Side-chain changes in an antibody Fv designed against YfiA

The target was YfiA, a bacterial ribosome-associated cold shock response protein.

Target sequence: MLKITSKQLEVTAPIRERIESRFEKLSRHDVQLINPHVIITEEKPGFKIEASVGIPNGELFAQAKHDNLYAAITAMGQKLEKQLNRLTHKPEAQRFASIDHSEEAINVEEDYEEEDAA

Starting Fv, numbered sequentially along each chain: VH: QVQLVQSGAEVKKPGSSVKVSCKASGYTFSRFSISWVRQAPGQGLEYLGYINPLFDNTNYNDKFKGRVTITADKSTSTAYMELSSLRSEDTAVYYCARDLGIYSPDGLDVWGQGTMVTVSS VL: DVVMTQSPLSLPVTLGQPASISCRSSQSLLDLLGKDYLYWFQQRPGQSPRRLIYKISNRSSGVPDRFSGSGSGTDFTLKISRVEAEDVGVYYCMQGLLLPFTFGQGTKLEIK

Every structure and outcome described here came from computational prediction, not from measurement.

The first step was heavy-chain I102S, in CDR-H3, where the isoleucine had rested against S21 on a target helix. The change was predicted to improve binding, and the variant became the working design. The serine formed a hydrogen bond with target E24, suggesting that a small hydroxyl group suited this polar helix face better than a branched hydrocarbon.

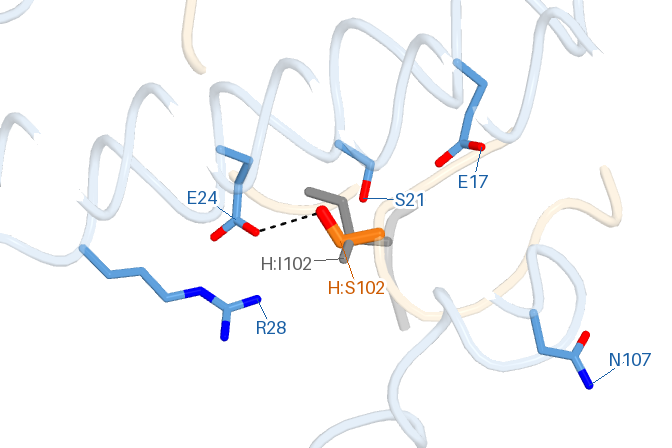
Heavy-chain I102S, with the old side chain in gray, the new one in orange and target residues including S21, E24 and R28 in blue. Throughout, dashed lines are the polar contacts of just the one model drawn; only those that persist from model to model count as bonds in the text.

Next came heavy-chain N57L, in CDR-H2. The asparagine had lain against target L2 and hydrogen-bonded to its backbone. This variant was predicted to bind far more weakly and was dropped. The pose shifted, and the leucine settled against target E20. Although similar in size to asparagine, a leucine side chain cannot form hydrogen bonds, so the antibody probably lost its hold on the target's N-terminus.

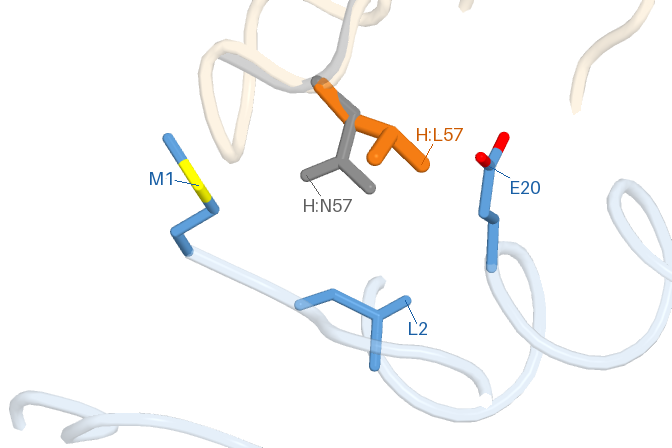
Heavy-chain N57L with target M1, L2 and E20.

Heavy-chain Y50F removed the hydroxyl from a CDR-H2 tyrosine that, in the working design, only grazed target R16 and E20. It ranked far worse, and the tyrosine stayed. The variant could not be placed reliably on the target. The hydroxyl may have mattered as a partner for those charged side chains, since it had hydrogen-bonded to target R16 in the starting design.

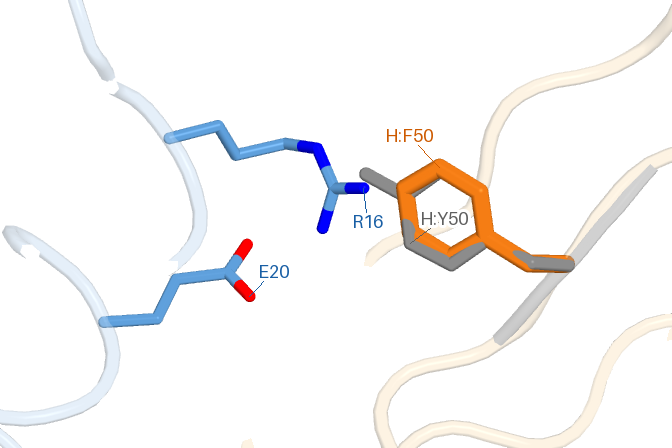
Heavy-chain Y50F laid onto the earlier design's pose, with target R16 and E20.

In CDR-L3, light-chain G96V added a side chain where glycine had made only glancing contact with target A13 and P14. The change was predicted to be tolerated, without benefit, and was not kept. Valine engaged those residues no more closely, which may explain the result. Elsewhere, heavy-chain N52 and F55 lost their packing against target E20 and L33, respectively, at no evident cost.

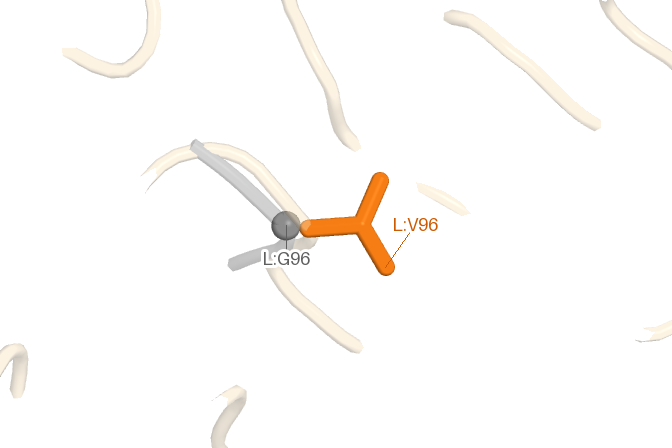
Light-chain G96V, with no target residue near enough to be drawn.

The following step combined heavy-chain R31K + N57S. The CDR-H1 arginine had formed salt bridges with target E24 and D116 while lying against E24 and the like-charged target R28; the asparagine had held the backbone of target L2. Together the changes were predicted to impair binding, and both were discarded. Lysine stayed beside target E24 and R28 but made neither salt bridge, and serine lost the backbone hydrogen bond. Heavy-chain F55 also exchanged contact with target L33 for E20. Both shorter side chains seemed to miss their polar partners, but their effects could not be separated.

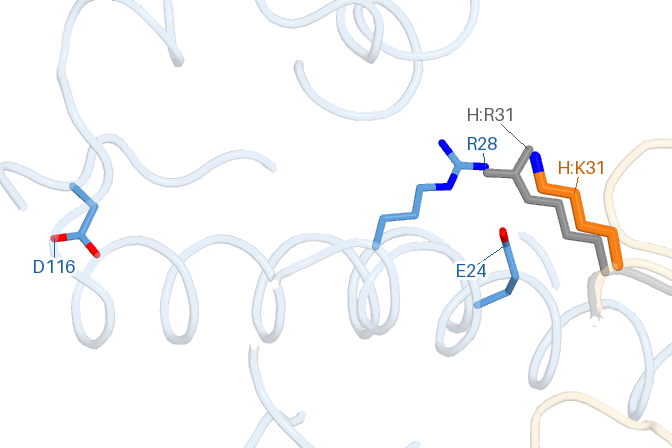
Heavy-chain R31K with target E24, R28 and D116.

Heavy-chain Y103E replaced a CDR-H3 tyrosine that had lain along the target's acidic tail, from E113 to D116, hydrogen-bonding to both ends of that stretch. The variant was predicted to bind more tightly and took over as the working design. In a shifted pose, the glutamate formed a salt bridge with target R28, while heavy-chain S102 gained a hydrogen bond to that arginine and contact with target S21. A negative charge would be repelled by the tail and attracted to the arginine, which plausibly seated the loop more firmly on the helix.

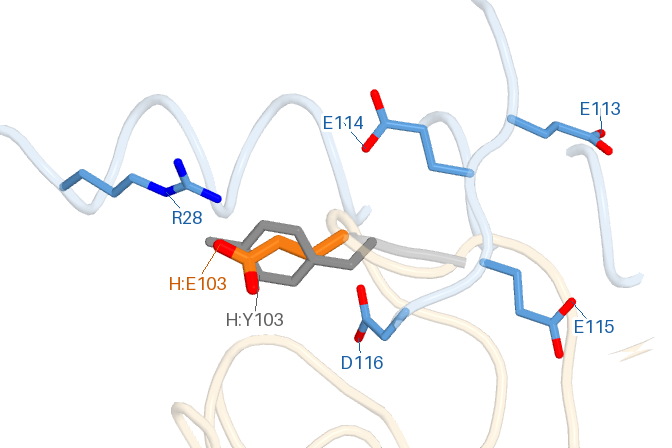
Heavy-chain Y103E with target R28 and E113 to D116.

Heavy-chain L54P + E103I then altered both the CDR-H2 leucine that touched target E24 and S27 and the glutamate paired with target R28. The combination was predicted to be severely damaging and was rejected. As the pose moved, proline kept contact only with target E24, and isoleucine met Y112 in the target's tail. Target R28 lost both the salt bridge and its hydrogen bond from heavy-chain S102, although heavy-chain Y50 gained contacts with target R16 and E20. Releasing the arginine was a likely cost, but proline's rigid backbone could also have contributed.

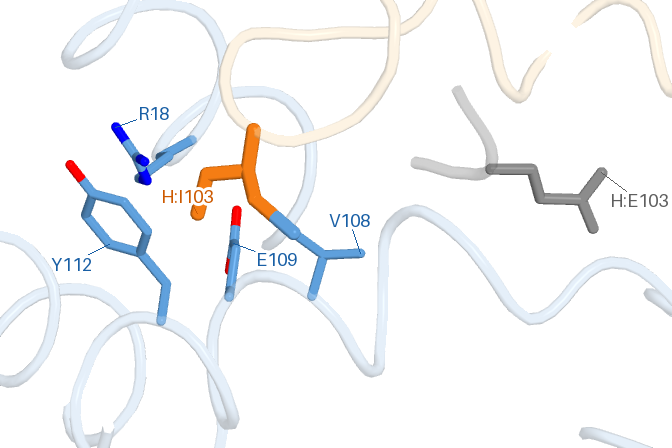
Heavy-chain E103I, with the old binder laid onto the new pose beside target R18, V108, E109 and Y112.

Light-chain Y37H put a smaller ring in CDR-L1, where tyrosine had leaned on target P14. Predicted binding was essentially unchanged, so the working design kept its tyrosine. Histidine preserved the proline contact, suggesting that either ring could serve. Light-chain D31 lost its hydrogen bond to target Y70, perhaps offset by a new one from heavy-chain Y50 to target R16 and by light-chain L32 meeting target I15.

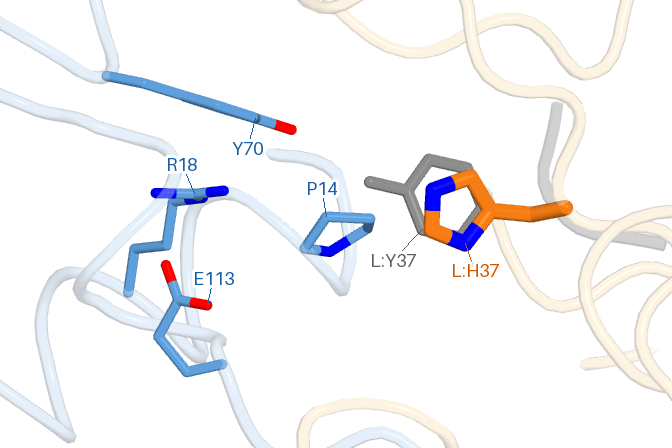
Light-chain Y37H with target P14, R18, Y70 and E113.

Light-chain K55E reversed the charge of a CDR-L2 lysine that had no consistent partner on the target. The variant ranked about level with the working design and was set aside. Glutamate found no lasting partner either, so this position probably contributed little to the interface.

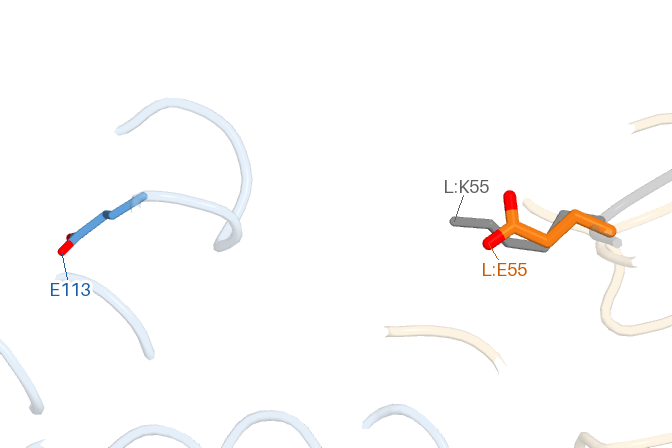
Light-chain K55E with target E113.

Both chains were altered in heavy-chain L100I + light-chain D31T. The CDR-H3 leucine had rested on target E17, and the CDR-L1 aspartate had hydrogen-bonded to target Y70. The pair was predicted to diminish binding greatly and was not carried forward. The antibody adopted a different pose, with isoleucine against target R86 and L87, and threonine touching target F61 and hydrogen-bonding to target E59. These new contacts probably reflected a failure to hold the original site, though which change caused it remained unclear.

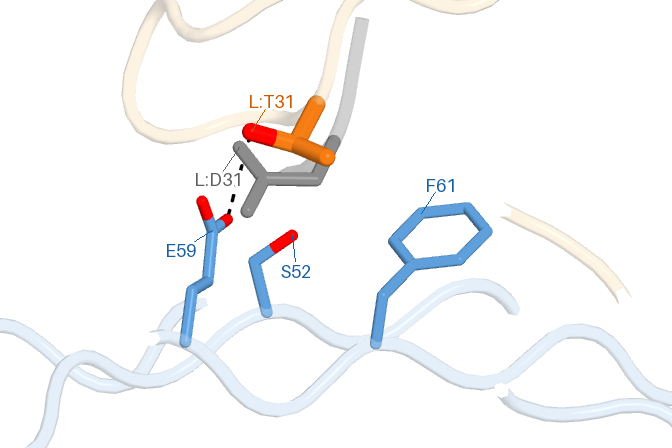
Light-chain D31T, with the old binder laid onto the new pose beside target S52, E59 and F61.

Heavy-chain L54N placed an amide where leucine had contacted target E24 and S27. It was predicted to be neutral, and leucine was retained. Asparagine still touched target E24 and now hydrogen-bonded to target S27, while heavy-chain Y50 gained contact with target R16 and a hydrogen bond to target E20. Polar bonding apparently substituted for nonpolar contact with no net advantage.

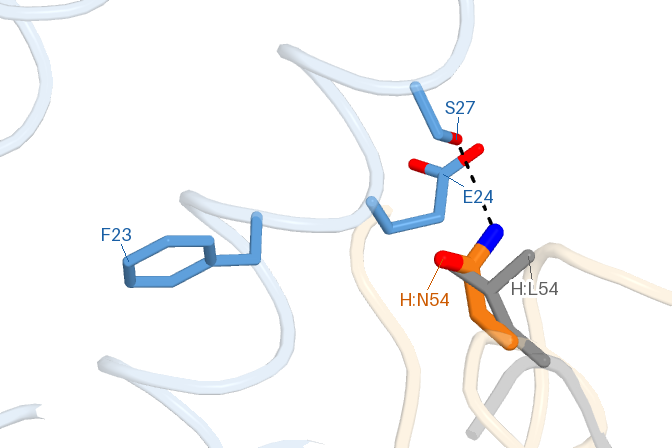
Heavy-chain L54N with target F23, E24 and S27.

Heavy-chain L100N made the same substitution at the leucine lying against target E17. The ranking hardly moved, and the working design stayed as it was. Asparagine kept the contact and added a hydrogen bond to that glutamate. However, heavy-chain D99 now sat near the like-charged target E17, and heavy-chain S102 lost its bond to target R28, so gains and losses may have cancelled.

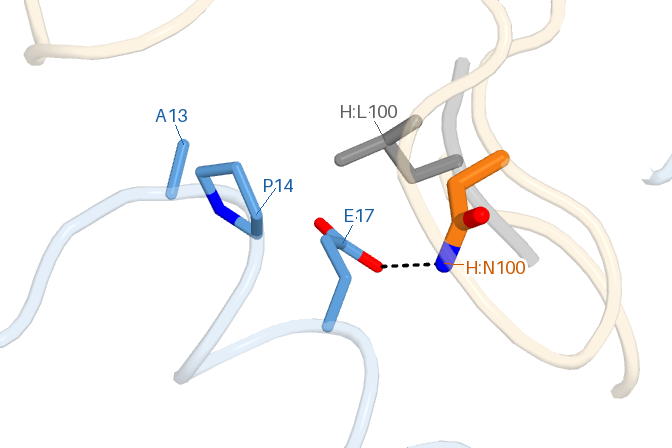
Heavy-chain L100N with target A13, P14 and E17.

Light-chain L97D introduced a charge into CDR-L3. The leucine had nestled against target T12 and P14, with its backbone hydrogen-bonded to that of target A13. Much weaker binding was predicted, and the change was discarded. No dependable pose emerged, leaving no new contacts to interpret. A carboxylate is costly to remove from water and was probably a poor replacement for leucine against the proline ring.

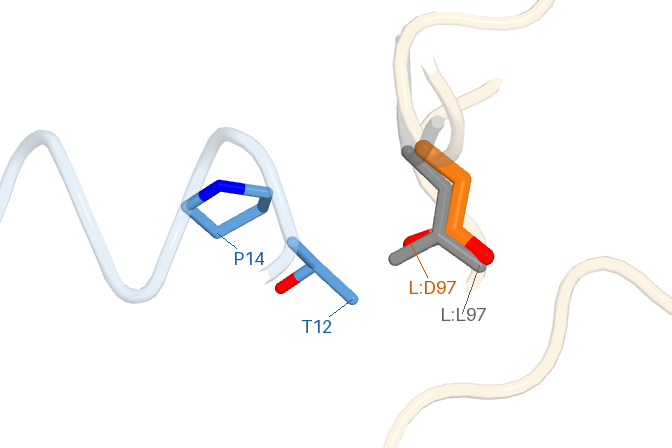
Light-chain L97D laid onto the earlier design's pose, with target T12 and P14.

Heavy-chain S30T + L100G changed a CDR-H1 serine that only brushed target E24, together with the leucine on target E17. The pair was predicted to boost binding, and both changes entered the working design. Threonine remained at the fringe of target E24, glycine scarcely reached target E17, and heavy-chain Y50 gained a hydrogen bond to target E20. Less bulk or more flexibility in CDR-H3 may have helped, but neither change was tested alone. That hydrogen bond had also appeared in variants that did not improve, so the contacts did not fully explain the gain.

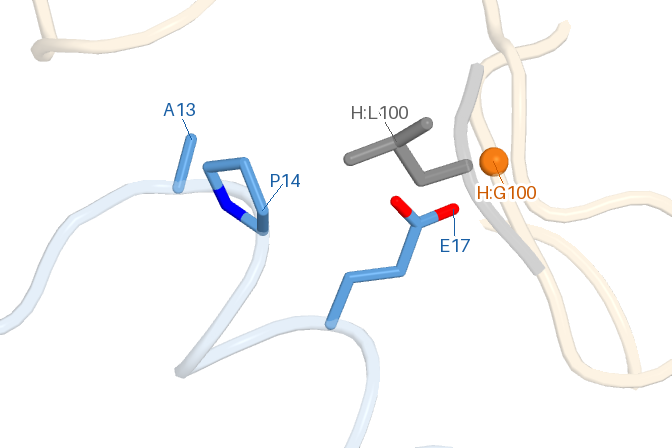
Heavy-chain L100G with target A13, P14 and E17.

This working design was the best overall and ranked far better than the start, with a confidently predicted interface. It carried heavy-chain S30T + L100G + I102S + Y103E and an unchanged light chain.

Final Fv: VH: QVQLVQSGAEVKKPGSSVKVSCKASGYTFTRFSISWVRQAPGQGLEYLGYINPLFDNTNYNDKFKGRVTITADKSTSTAYMELSSLRSEDTAVYYCARDGGSESPDGLDVWGQGTMVTVSS VL: DVVMTQSPLSLPVTLGQPASISCRSSQSLLDLLGKDYLYWFQQRPGQSPRRLIYKISNRSSGVPDRFSGSGSGTDFTLKISRVEAEDVGVYYCMQGLLLPFTFGQGTKLEIK

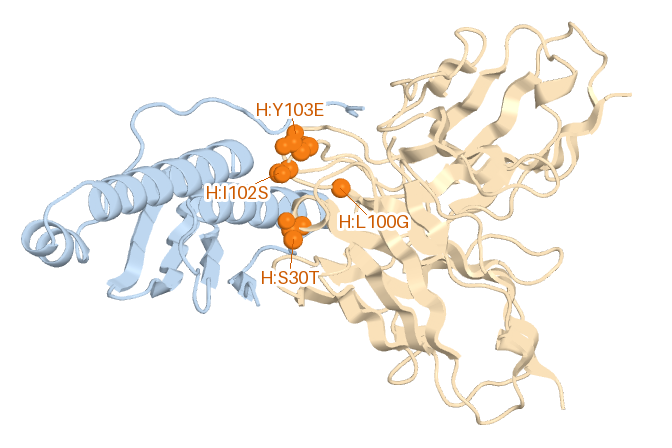
The whole final complex, with the target in pale blue, the antibody in pale orange and side chains that differ from the start as orange spheres.

Against YfiA, the predictions favored polar partners along the target helix from R16 to R28. These were heavy-chain Y50 and N52 hydrogen-bonding to target E20, heavy-chain R31 pairing with target E24, a small hydroxyl at heavy-chain 102, and an acid at heavy-chain 103 for target R28. Nearby, heavy-chain N57 supplied an amide for the backbone of target L2, while heavy-chain F55 covered target L2 and F23. The light chain's favored contacts were mostly nonpolar: its L97, L98, F101 and a ring at position 37 lay along target E10 to P14, and its L32 and L33 met target L69 and Y70, supported by a hydrogen bond from light-chain D31.

The predictions left some latitude at light-chain 55 and 96 and accepted asparagine at heavy-chain 54 and 100. They argued strongly against removing the hydroxyl of heavy-chain Y50, replacing heavy-chain N57 with leucine, or putting an acid at light-chain 97. Heavy-chain R31K + N57S, heavy-chain L54P + E103I and heavy-chain L100I + light-chain D31T were also disfavored, although that evidence applied only to the pairs.